What a small protein binder needs against a YfiR family protein from Ideonella

The target is a YfiR family protein from Ideonella, and the binder is a single small protein.

Target sequence: MSRLRILLTLAWLAWAPCPASAAPPAPVNEWSLKAAIAYNLLLFTQWPDEERWAPGAPLVWCVDPASPWWSALQGLQERPVRQARVAMRALSRPADTAACQVIQLDAGLRQASRQGAQLLIAEGREASAPWAVRLAVQGERVVFDIDLAGLRAGGLQISSKALRLAREVRE
Starting binder sequence: SRLREVARRVKEALERGEATPELLEEFADALKEDGFPVSAEFLEQLSDEALRSFAEQFEVFYDDYGDDQ

This is the structural model for those sequences.
């Protein structure tokens, strides 16, 4: 009665699935919010001579396919930014970024530098590249910092509304 | 846009302490329709400060869609 029941009880425990605890934020949810904030920052950024772009002109967003940003940003393909449309472009080498309007500074592109009117987006505390916008996660918040010197160096302008929403703004 | 309108309603509800799970499901649905899938459960587990921050961001980012510079 005693030893056989103990063994059956242990077998039941070994087969029980772990109950799901109260759900922490899933990585997919956080990446969706980061992608949304990145896209919103494009909406608030103006490129020089943008008013002369043809309707439907590509706004080329360059991302290394080895970066988790690649899959996170795929839903933005063809998304409007004023008269332009987002065109996601897979690149791995900084030397190939001349045609980009936006460069995601990650994976092979981490060391890319501005080659013109380009928005350089970094992430995290370890971002050492010459970024204009840096995304970060602070607790459960997606926050961003803005480097105005970096924006001005590319001839980019950003809405004062984005400046008010930024965690930090550097001169 | 629908996302802007729902985000405004979320922000206003948080100011009154009246944000409901049903409203946060609307916010999650609006985000998903815009291509940014998040679960309502994720939004419900955010602090009020974090949730207000997200709602304000989407309200502000989309506020000027027809009035922009």
């Amino acid at each position: 009665m005693s030893r056989l029941r103990i063994l059956l009880t242990l077998a039941w425990l070994a087969w029980a699935p772990c109950p799901a605890s109260a759900a922490p934020p899933a990585p997919v949810n956080e990446w969706s919010l980061k992608a949304a904030i990145a896209y919103n920052l494009l909406l608030f950024t103006q490129w020089p001579d943008e008013e002369r772009w043809a309707p439907g002109a590509p706004l080329v967003w360059c991302v290394d396919p080895a970066s988790p940003w690649w899959s996170a940003l795929q839903g933005l393909q063809e998304r409007p930014v004023r008269q332009a449309r987002v065109a996601m472009r897979a690149l791995s080498r900084p030397a190939d970024t001349a045609a980009c309007q936006v460069i995601q500074l990650d994976a092979g592109l981490r060391q890319a530098s501005r080659q013109g009117a380009q928005l350089l987006i970094a992430e995290g505390r370890e971002a050492s590249a010459p970024w204009a916008v840096r995304l970060a996660v602070q607790g459960e918040r997606v926050v961003f910092d803005i480097d105005l010197a970096g924006l001005r160096a590319g001839g980019l302008q950003i809405s004062s509304k984005a400046l008010r929403l930024a965690r930090e703004v550097r001169e | 846009s629908r996302l802007r309108e729902v985000a405004r309603r979320v922000k206003e509800a948080l100011e009154r302490g009246e944000a409901t799970p049903e409203l946060l499901e609307e916010f999650a649905d609006a985000l998903k329709e815009d291509g940014f899938p998040v679960s309502a459960e994720f939004l419900e587990q955010l602090s009020d400060e974090a949730l207000r921050s997200f709602a304000e961001q989407f309200e502000v980012f989309y506020d000027d869609y027809g009035d922009d510079q």

The structures and the direction of every binding change described here come from computation, and no measurement has confirmed them.

Step 1 puts two mutations into the starting design, which is the best design so far: phenylalanine 42 to tryptophan in helix 3 and glutamine 57 to leucine in helix 4. Would this double variant hurt the binder's grip on the target?
Result: No, it is predicted to improve it, and by a large margin. Binder Phe42 packs against target Asn29 and Leu33, and Trp42 keeps both while adding Glu30. Binder Gln57 rests on target Ile37, and Leu57 reaches Leu165 as well. A nonpolar side chain probably suits those two nonpolar target residues better than glutamine does, but the mutations arrive together, so the credit cannot be divided. Both are carried forward.

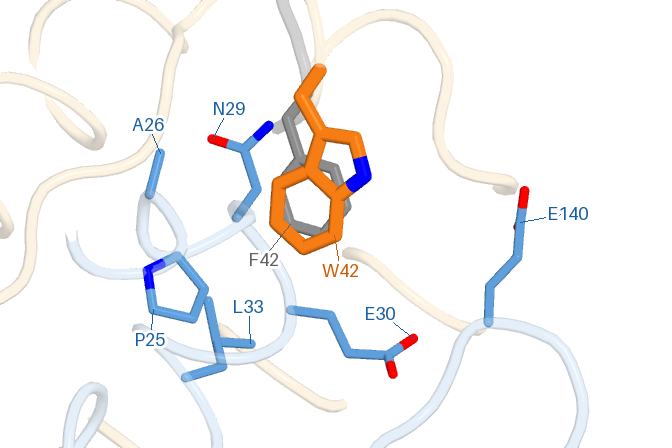
Phenylalanine 42 to tryptophan on the binder, with the old side chain in gray, the new one in orange and target residues including Asn29, Glu30 and Leu33 in blue. Throughout, dashed lines are the polar contacts of just the one model drawn; the text counts only contacts that most of the models share.

Step 2 changes one residue of the best design so far, aspartate 34 to alanine, in helix 2. True or false: this mutation makes the binder a weaker binder of the target?
Result: True, it is predicted to become far weaker. Asp34 touches target Arg79 in two ways, through a hydrogen bond from its backbone and a salt bridge from its side chain. Ala34 keeps the backbone bond but has no charge to offer, so the salt bridge is gone. Losing that charge pairing is the likely reason for the drop. The mutation is dropped.

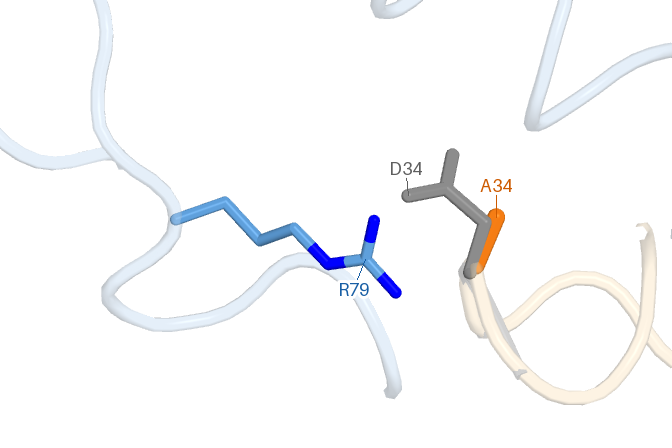
Aspartate 34 to alanine on the binder, beside target Arg79.

Step 3 makes three mutations in the best design so far: valine 38 to isoleucine in a loop, glutamine 45 to tyrosine in helix 3 and phenylalanine 61 to isoleucine in helix 4. Does this leave binding unchanged?
Result: No, binding is predicted to go down sharply. Beforehand, Val38 packs against target Asn29, Gln45 has only marginal contact with Glu140, and Phe61 sits among Ile37, Asn40, Phe44 and Leu165. For the variant, the model offers no placement reliable enough to read new contacts from. Losing the aromatic ring at 61 may matter, but nothing here separates the three mutations. None is kept.

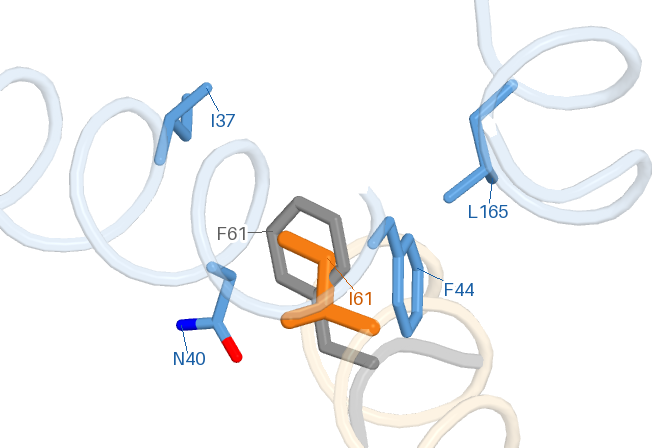
Phenylalanine 61 to isoleucine, laid onto the earlier design's pose, with target Ile37, Asn40, Phe44 and Leu165.

Step 4 also makes three mutations in the best design so far: valine 38 to alanine in the loop, and leucine 57 to tyrosine and aspartate 63 to histidine in helix 4. Would this variant hurt the binder's grip on the target?
Result: Yes, it is predicted to weaken binding greatly. The residues being replaced do different jobs: Val38 packs against target Asn29, Leu57 against Ile37 and Leu165, and Asp63 forms a salt bridge with Lys161. Histidine lacks aspartate's negative charge, so that salt bridge is probably lost, though the variant has no trustworthy pose to confirm it. The blame stays shared, and the best design so far stands.

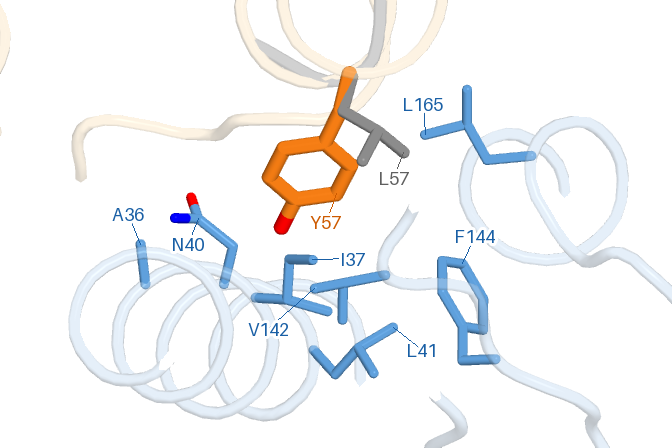
Leucine 57 to tyrosine, laid onto the earlier design's pose, with target residues including Ile37 and Leu165.

Step 5 tests a single mutation in the best design so far, proline 37 to arginine, in the loop between helices 2 and 3. True or false: it makes the binder a weaker binder of the target?
Result: True, it is predicted to become weaker. The backbone at 37 bonds to target Ser32 before and after, so that contact does not explain the change. The losses are next door: Phe36 no longer packs against Tyr39 and Arg79, and Val38 leaves Asn29. Proline may help hold this loop in shape for its neighbours. It stays in place.

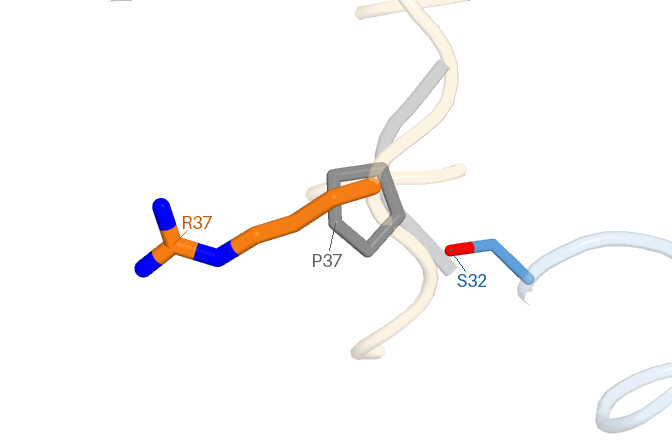
Proline 37 to arginine on the binder, near target Ser32.

Step 6 returns to the same loop position in the best design so far, this time with proline 37 to serine. Does this mutation leave binding unchanged?
Result: No, binding is predicted to go down. Again the backbone bond to target Ser32 survives, while Phe36 loses Tyr39 and Val38 loses Asn29. Some contacts appear elsewhere: Trp42 meets Ala26, Asp64 meets Lys161 and Tyr65 meets Leu43. These evidently do not compensate. Since a small residue and a large one both fall short here, the loss of proline itself is a reasonable suspect. Proline is retained.

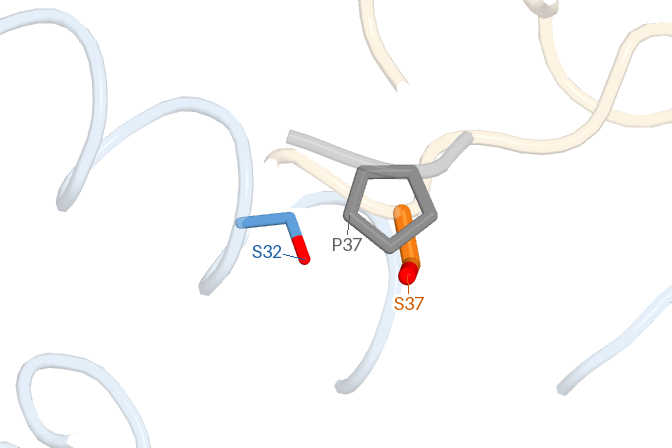
Proline 37 to serine on the binder, near target Ser32.

Step 7 makes one mutation in helix 4 of the best design so far, phenylalanine 61 to tryptophan. Would it hurt the binder's grip on the target?
Result: Yes, it is predicted to weaken binding greatly. Phe61 packs against target Ile37, Asn40, Phe44 and Leu165. Trp61 keeps the first three but loses Leu165, and elsewhere Trp42 leaves Glu30 and Phe54 leaves Val142. The larger ring is still aromatic, so its extra bulk is the likelier problem. Phe61 remains.

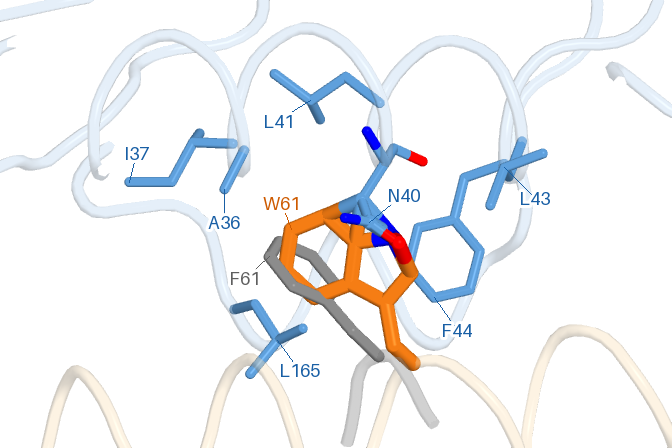
Phenylalanine 61 to tryptophan on the binder, with target residues including Ile37, Asn40, Phe44 and Leu165.

Step 8 combines three mutations in the best design so far: leucine 46 to valine in a loop, and phenylalanine 54 to aspartate and phenylalanine 61 to leucine in helix 4. True or false: this makes the binder a weaker binder of the target?
Result: True, it is predicted to become far weaker. Val46 still packs against target Glu140, and Leu61 touches the same four residues as Phe61 did. The clearest change is at 54, where packing against Leu33, Arg141 and Val142 gives way to a side-chain hydrogen bond to the backbone of Val142. Swapping a large nonpolar side chain for a charged one is the likeliest cause, though the trio hides each share. All three are dropped.

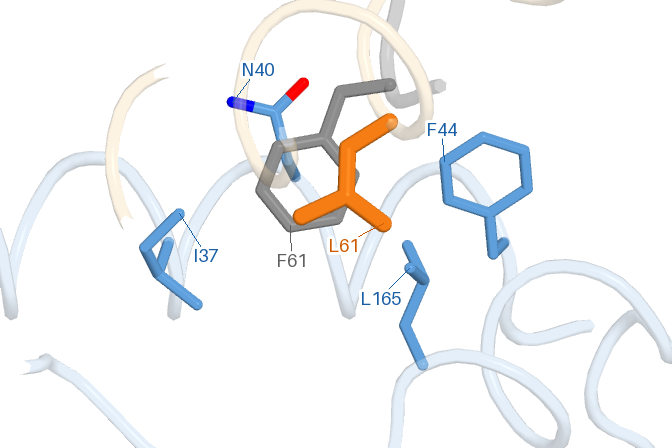
Phenylalanine 61 to leucine on the binder, with target Ile37, Asn40, Phe44 and Leu165.

Step 9 makes one mutation in helix 4 of the best design so far, serine 53 to histidine. Does it leave binding unchanged?
Result: No, binding is predicted to go up. Ser53 packs against target Arg141. His53 does the same and adds a side-chain hydrogen bond to the backbone of Val142, while Leu31 of the binder gains contact with Leu33. The extra hydrogen bond plausibly accounts for some of the gain. Histidine 53 is carried forward.

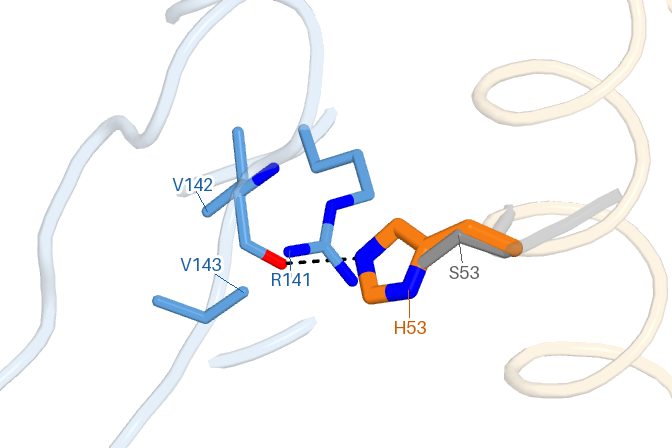
Serine 53 to histidine on the binder, with target Arg141, Val142 and Val143.

Step 10 makes two mutations in the new best design so far: valine 38 to alanine in the loop and aspartate 68 to glutamate near the end of the chain. Would this variant hurt the binder's grip on the target?
Result: Yes, it is predicted to weaken binding greatly. Val38 packs against target Asn29 and Leu33, and Asp68 hydrogen-bonds to Ser159. The variant's pose is too uncertain to show what replaces them. Glutamate keeps the negative charge at 68, so the smaller side chain at 38 may be the greater harm, but neither mutation is tested alone. Both are discarded.

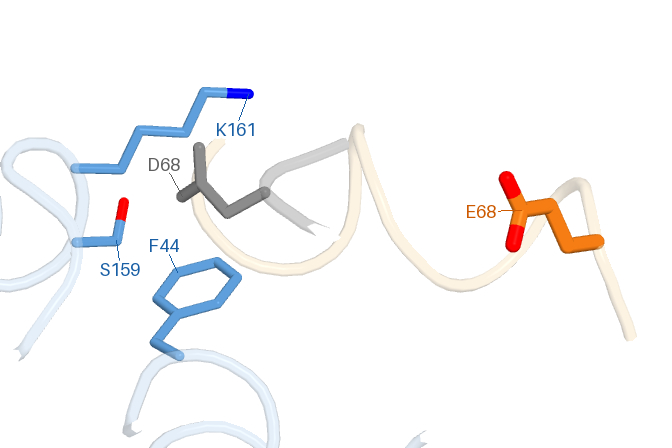
Aspartate 68 to glutamate, laid onto the earlier design's pose, with target Phe44, Ser159 and Lys161.

Step 11 makes a single mutation in helix 4 of the best design so far, alanine 50 to serine. True or false: it makes the binder a weaker binder of the target?
Result: True, it is predicted to become weaker. Ala50 packs against target Glu140, and Ser50 keeps that contact and adds a hydrogen bond to it. Meanwhile Leu31 and Val38 both lose Leu33, and Phe54 loses Arg141. The new polar contact apparently does not repay the lost packing. Alanine 50 stays.

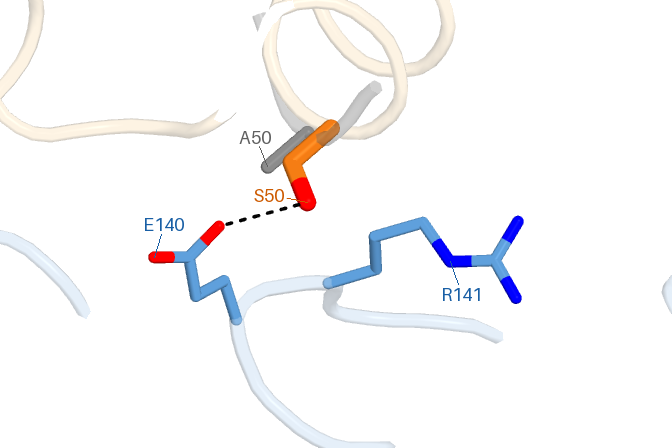
Alanine 50 to serine on the binder, with target Glu140 and Arg141.

Step 12 makes three mutations in the best design so far: leucine 31 to glutamine in helix 2, serine 47 to alanine in a loop and histidine 53 to phenylalanine in helix 4. Does this leave binding unchanged?
Result: No, binding is predicted to go down sharply. Leu31 packs against target Leu33, Ser47 bonds to Glu140 through both backbone and side chain, and His53 bonds to the backbone of Val142. Neither alanine nor phenylalanine has a side chain that can hydrogen-bond, which probably costs contacts at 47 and 53. With no dependable pose, the shares cannot be told apart. The best design so far is unchanged.

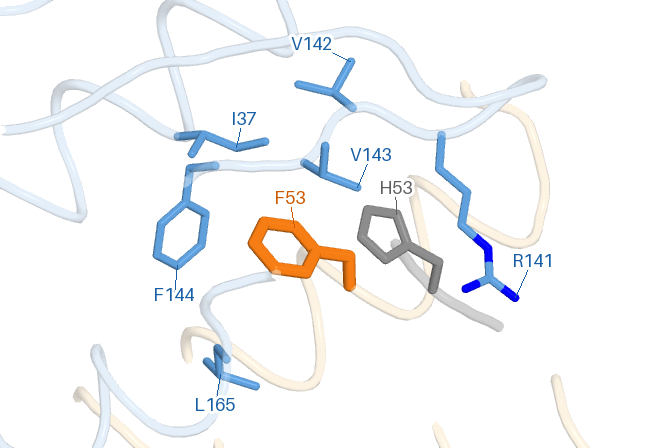
Histidine 53 to phenylalanine on the binder, with target residues including Arg141 and Val142.

Step 13 makes three mutations in the best design so far: phenylalanine 36 to valine and valine 38 to alanine in the loop, and leucine 57 to phenylalanine in helix 4. Would this variant hurt the binder's grip on the target?
Result: Yes, it is predicted to weaken binding greatly. Phe36 covers target Ala35, Ala36, Tyr39, Leu76 and Arg79, Val38 meets Asn29 and Leu33, and Leu57 meets Ile37 and Leu165. The loop mutations both shrink nonpolar side chains, which likely costs packing, but the new contacts cannot be read with confidence and the effects are not isolated. None is kept.

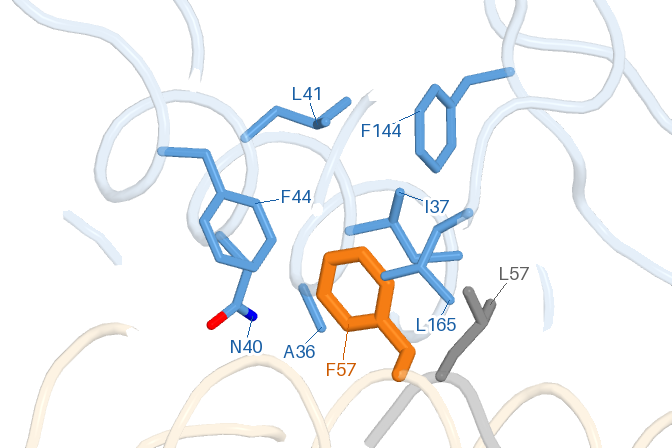
Leucine 57 to phenylalanine on the binder, with target residues including Ile37 and Leu165.

Step 14 makes three mutations in the best design so far: aspartate 34 to glutamate in helix 2, tryptophan 42 to tyrosine in helix 3 and aspartate 67 to arginine in helix 4. True or false: this makes the binder a weaker binder of the target?
Result: False, it is predicted to become a stronger one. Glu34 keeps the backbone bond to target Arg79, though the side-chain salt bridge no longer appears. Tyr42 holds Asn29 and gains Ala26 but gives up Glu30 and Leu33. Arg67 has no lasting contact, and Leu31 loses Leu33. These contacts do not explain the gain, and no single mutation can claim it. All three are carried forward.

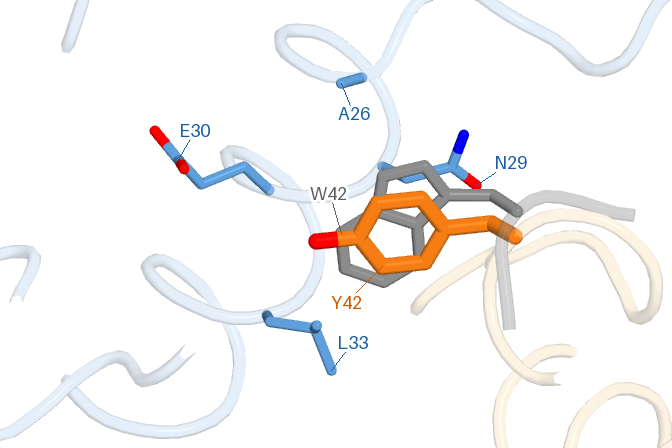
Tryptophan 42 to tyrosine on the binder, with target Ala26, Asn29, Glu30 and Leu33.

Step 15 makes one mutation in helix 4 of the new best design so far, histidine 53 to arginine. Does it leave binding unchanged?
Result: No, binding is predicted to go down. His53 packs against target Arg141 and bonds to the backbone of Val142. Arg53 still packs against Arg141, but its side chain now bonds to the backbone of Leu165 instead. Two positive charges sit close together, and their repulsion is a likely cost. Histidine stays.

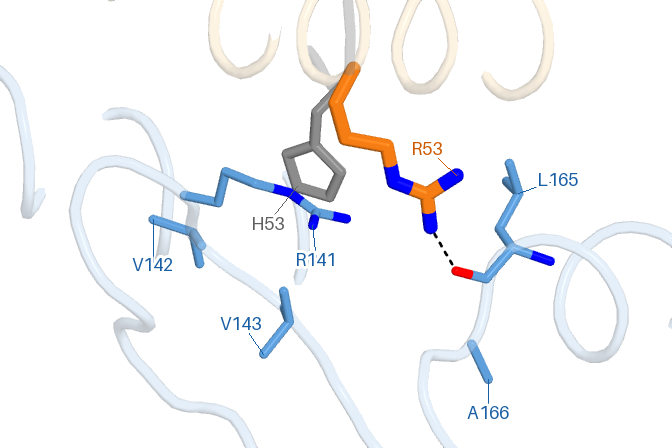
Histidine 53 to arginine on the binder, with target residues including Arg141, Val142 and Leu165.

Step 16 makes two mutations in the best design so far: serine 39 to leucine at the end of the loop and histidine 53 to asparagine in helix 4. Would this variant hurt the binder's grip on the target?
Result: Yes, it is predicted to weaken binding greatly. Ser39 bonds to target Asn29 through its backbone, and His53 makes the contacts with Arg141 and Val142 already described. Leucine also has a backbone, and asparagine can also hydrogen-bond, so the old contacts alone do not explain the size of the fall. The variant's own pose is unreliable. Neither mutation is kept.

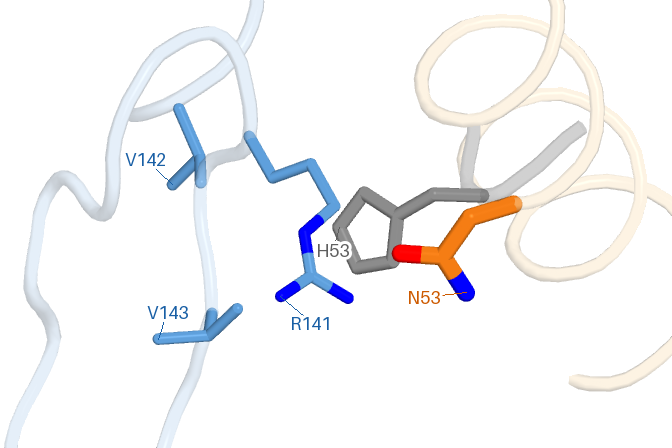
Histidine 53 to asparagine, laid onto the earlier design's pose, with target Arg141, Val142 and Val143.

Step 17 makes two mutations in the best design so far: valine 38 to threonine in the loop and alanine 50 to lysine in helix 4. True or false: this makes the binder a weaker binder of the target?
Result: True, it is predicted to become far weaker. Lys50 forms a salt bridge with target Glu30 and still packs against Glu140. Thr38, however, holds no lasting contact where Val38 met Asn29 and Leu33. Nearby, Phe36 loses Ala35 and Arg79, and Ser39 loses its backbone bond to Asn29. The more polar threonine may suit this spot poorly, but the pair is not separated. Both are dropped.

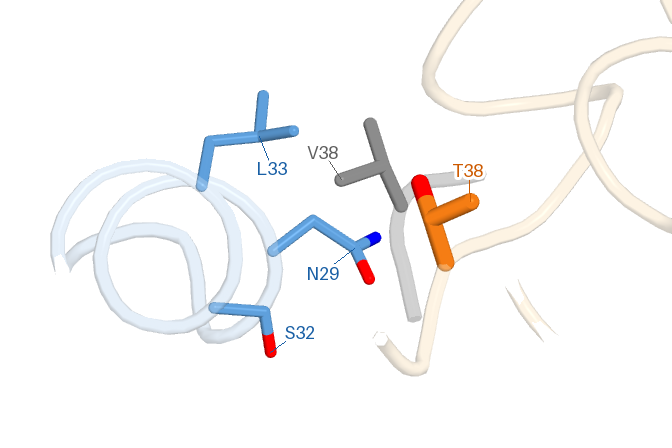
Valine 38 to threonine on the binder, with target Asn29, Ser32 and Leu33.

The best design overall is the one from step 14. It differs from the start by glutamate 34, tyrosine 42, histidine 53, leucine 57 and arginine 67, and it is predicted to bind far more strongly than the start.

Final binder sequence: SRLREVARRVKEALERGEATPELLEEFADALKEEGFPVSAEYLEQLSDEALRHFAELFEVFYDDYGRDQ

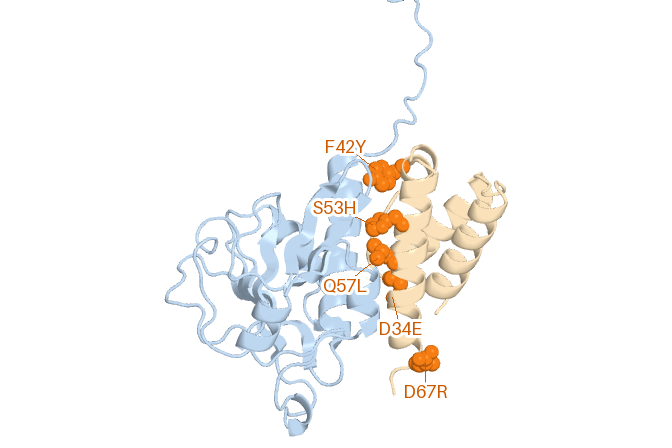
The whole final complex, with the target in pale blue, the binder in pale orange and the side chains that differ from the start as orange spheres.

What does this target want from a binder? The predictions favor a nonpolar core flanked by a few well-placed polar contacts. In the binder's helix 4, position 61 favors phenylalanine among target Ile37, Asn40, Phe44 and Leu165: tryptophan fails alone, while isoleucine and leucine fail only in company. Leucine at 57 and phenylalanine at 54 look well suited to their nonpolar surroundings, though neither is tested by itself. Position 53 favors histidine over serine and arginine, so a second positive charge beside target Arg141 is best avoided.

In the loop, proline 37 is worth keeping, since both single replacements are predicted to weaken binding. Phe36 and Val38 appear to need their nonpolar bulk, but every test of them is mixed with other mutations. Position 34 favors an acid near target Arg79: alanine fails alone, while glutamate is accepted within a successful trio. Position 42 accepts different aromatic side chains against Asn29. At 50, small alanine is favored over serine, and an added polar contact is no bargain if the packing around it loosens.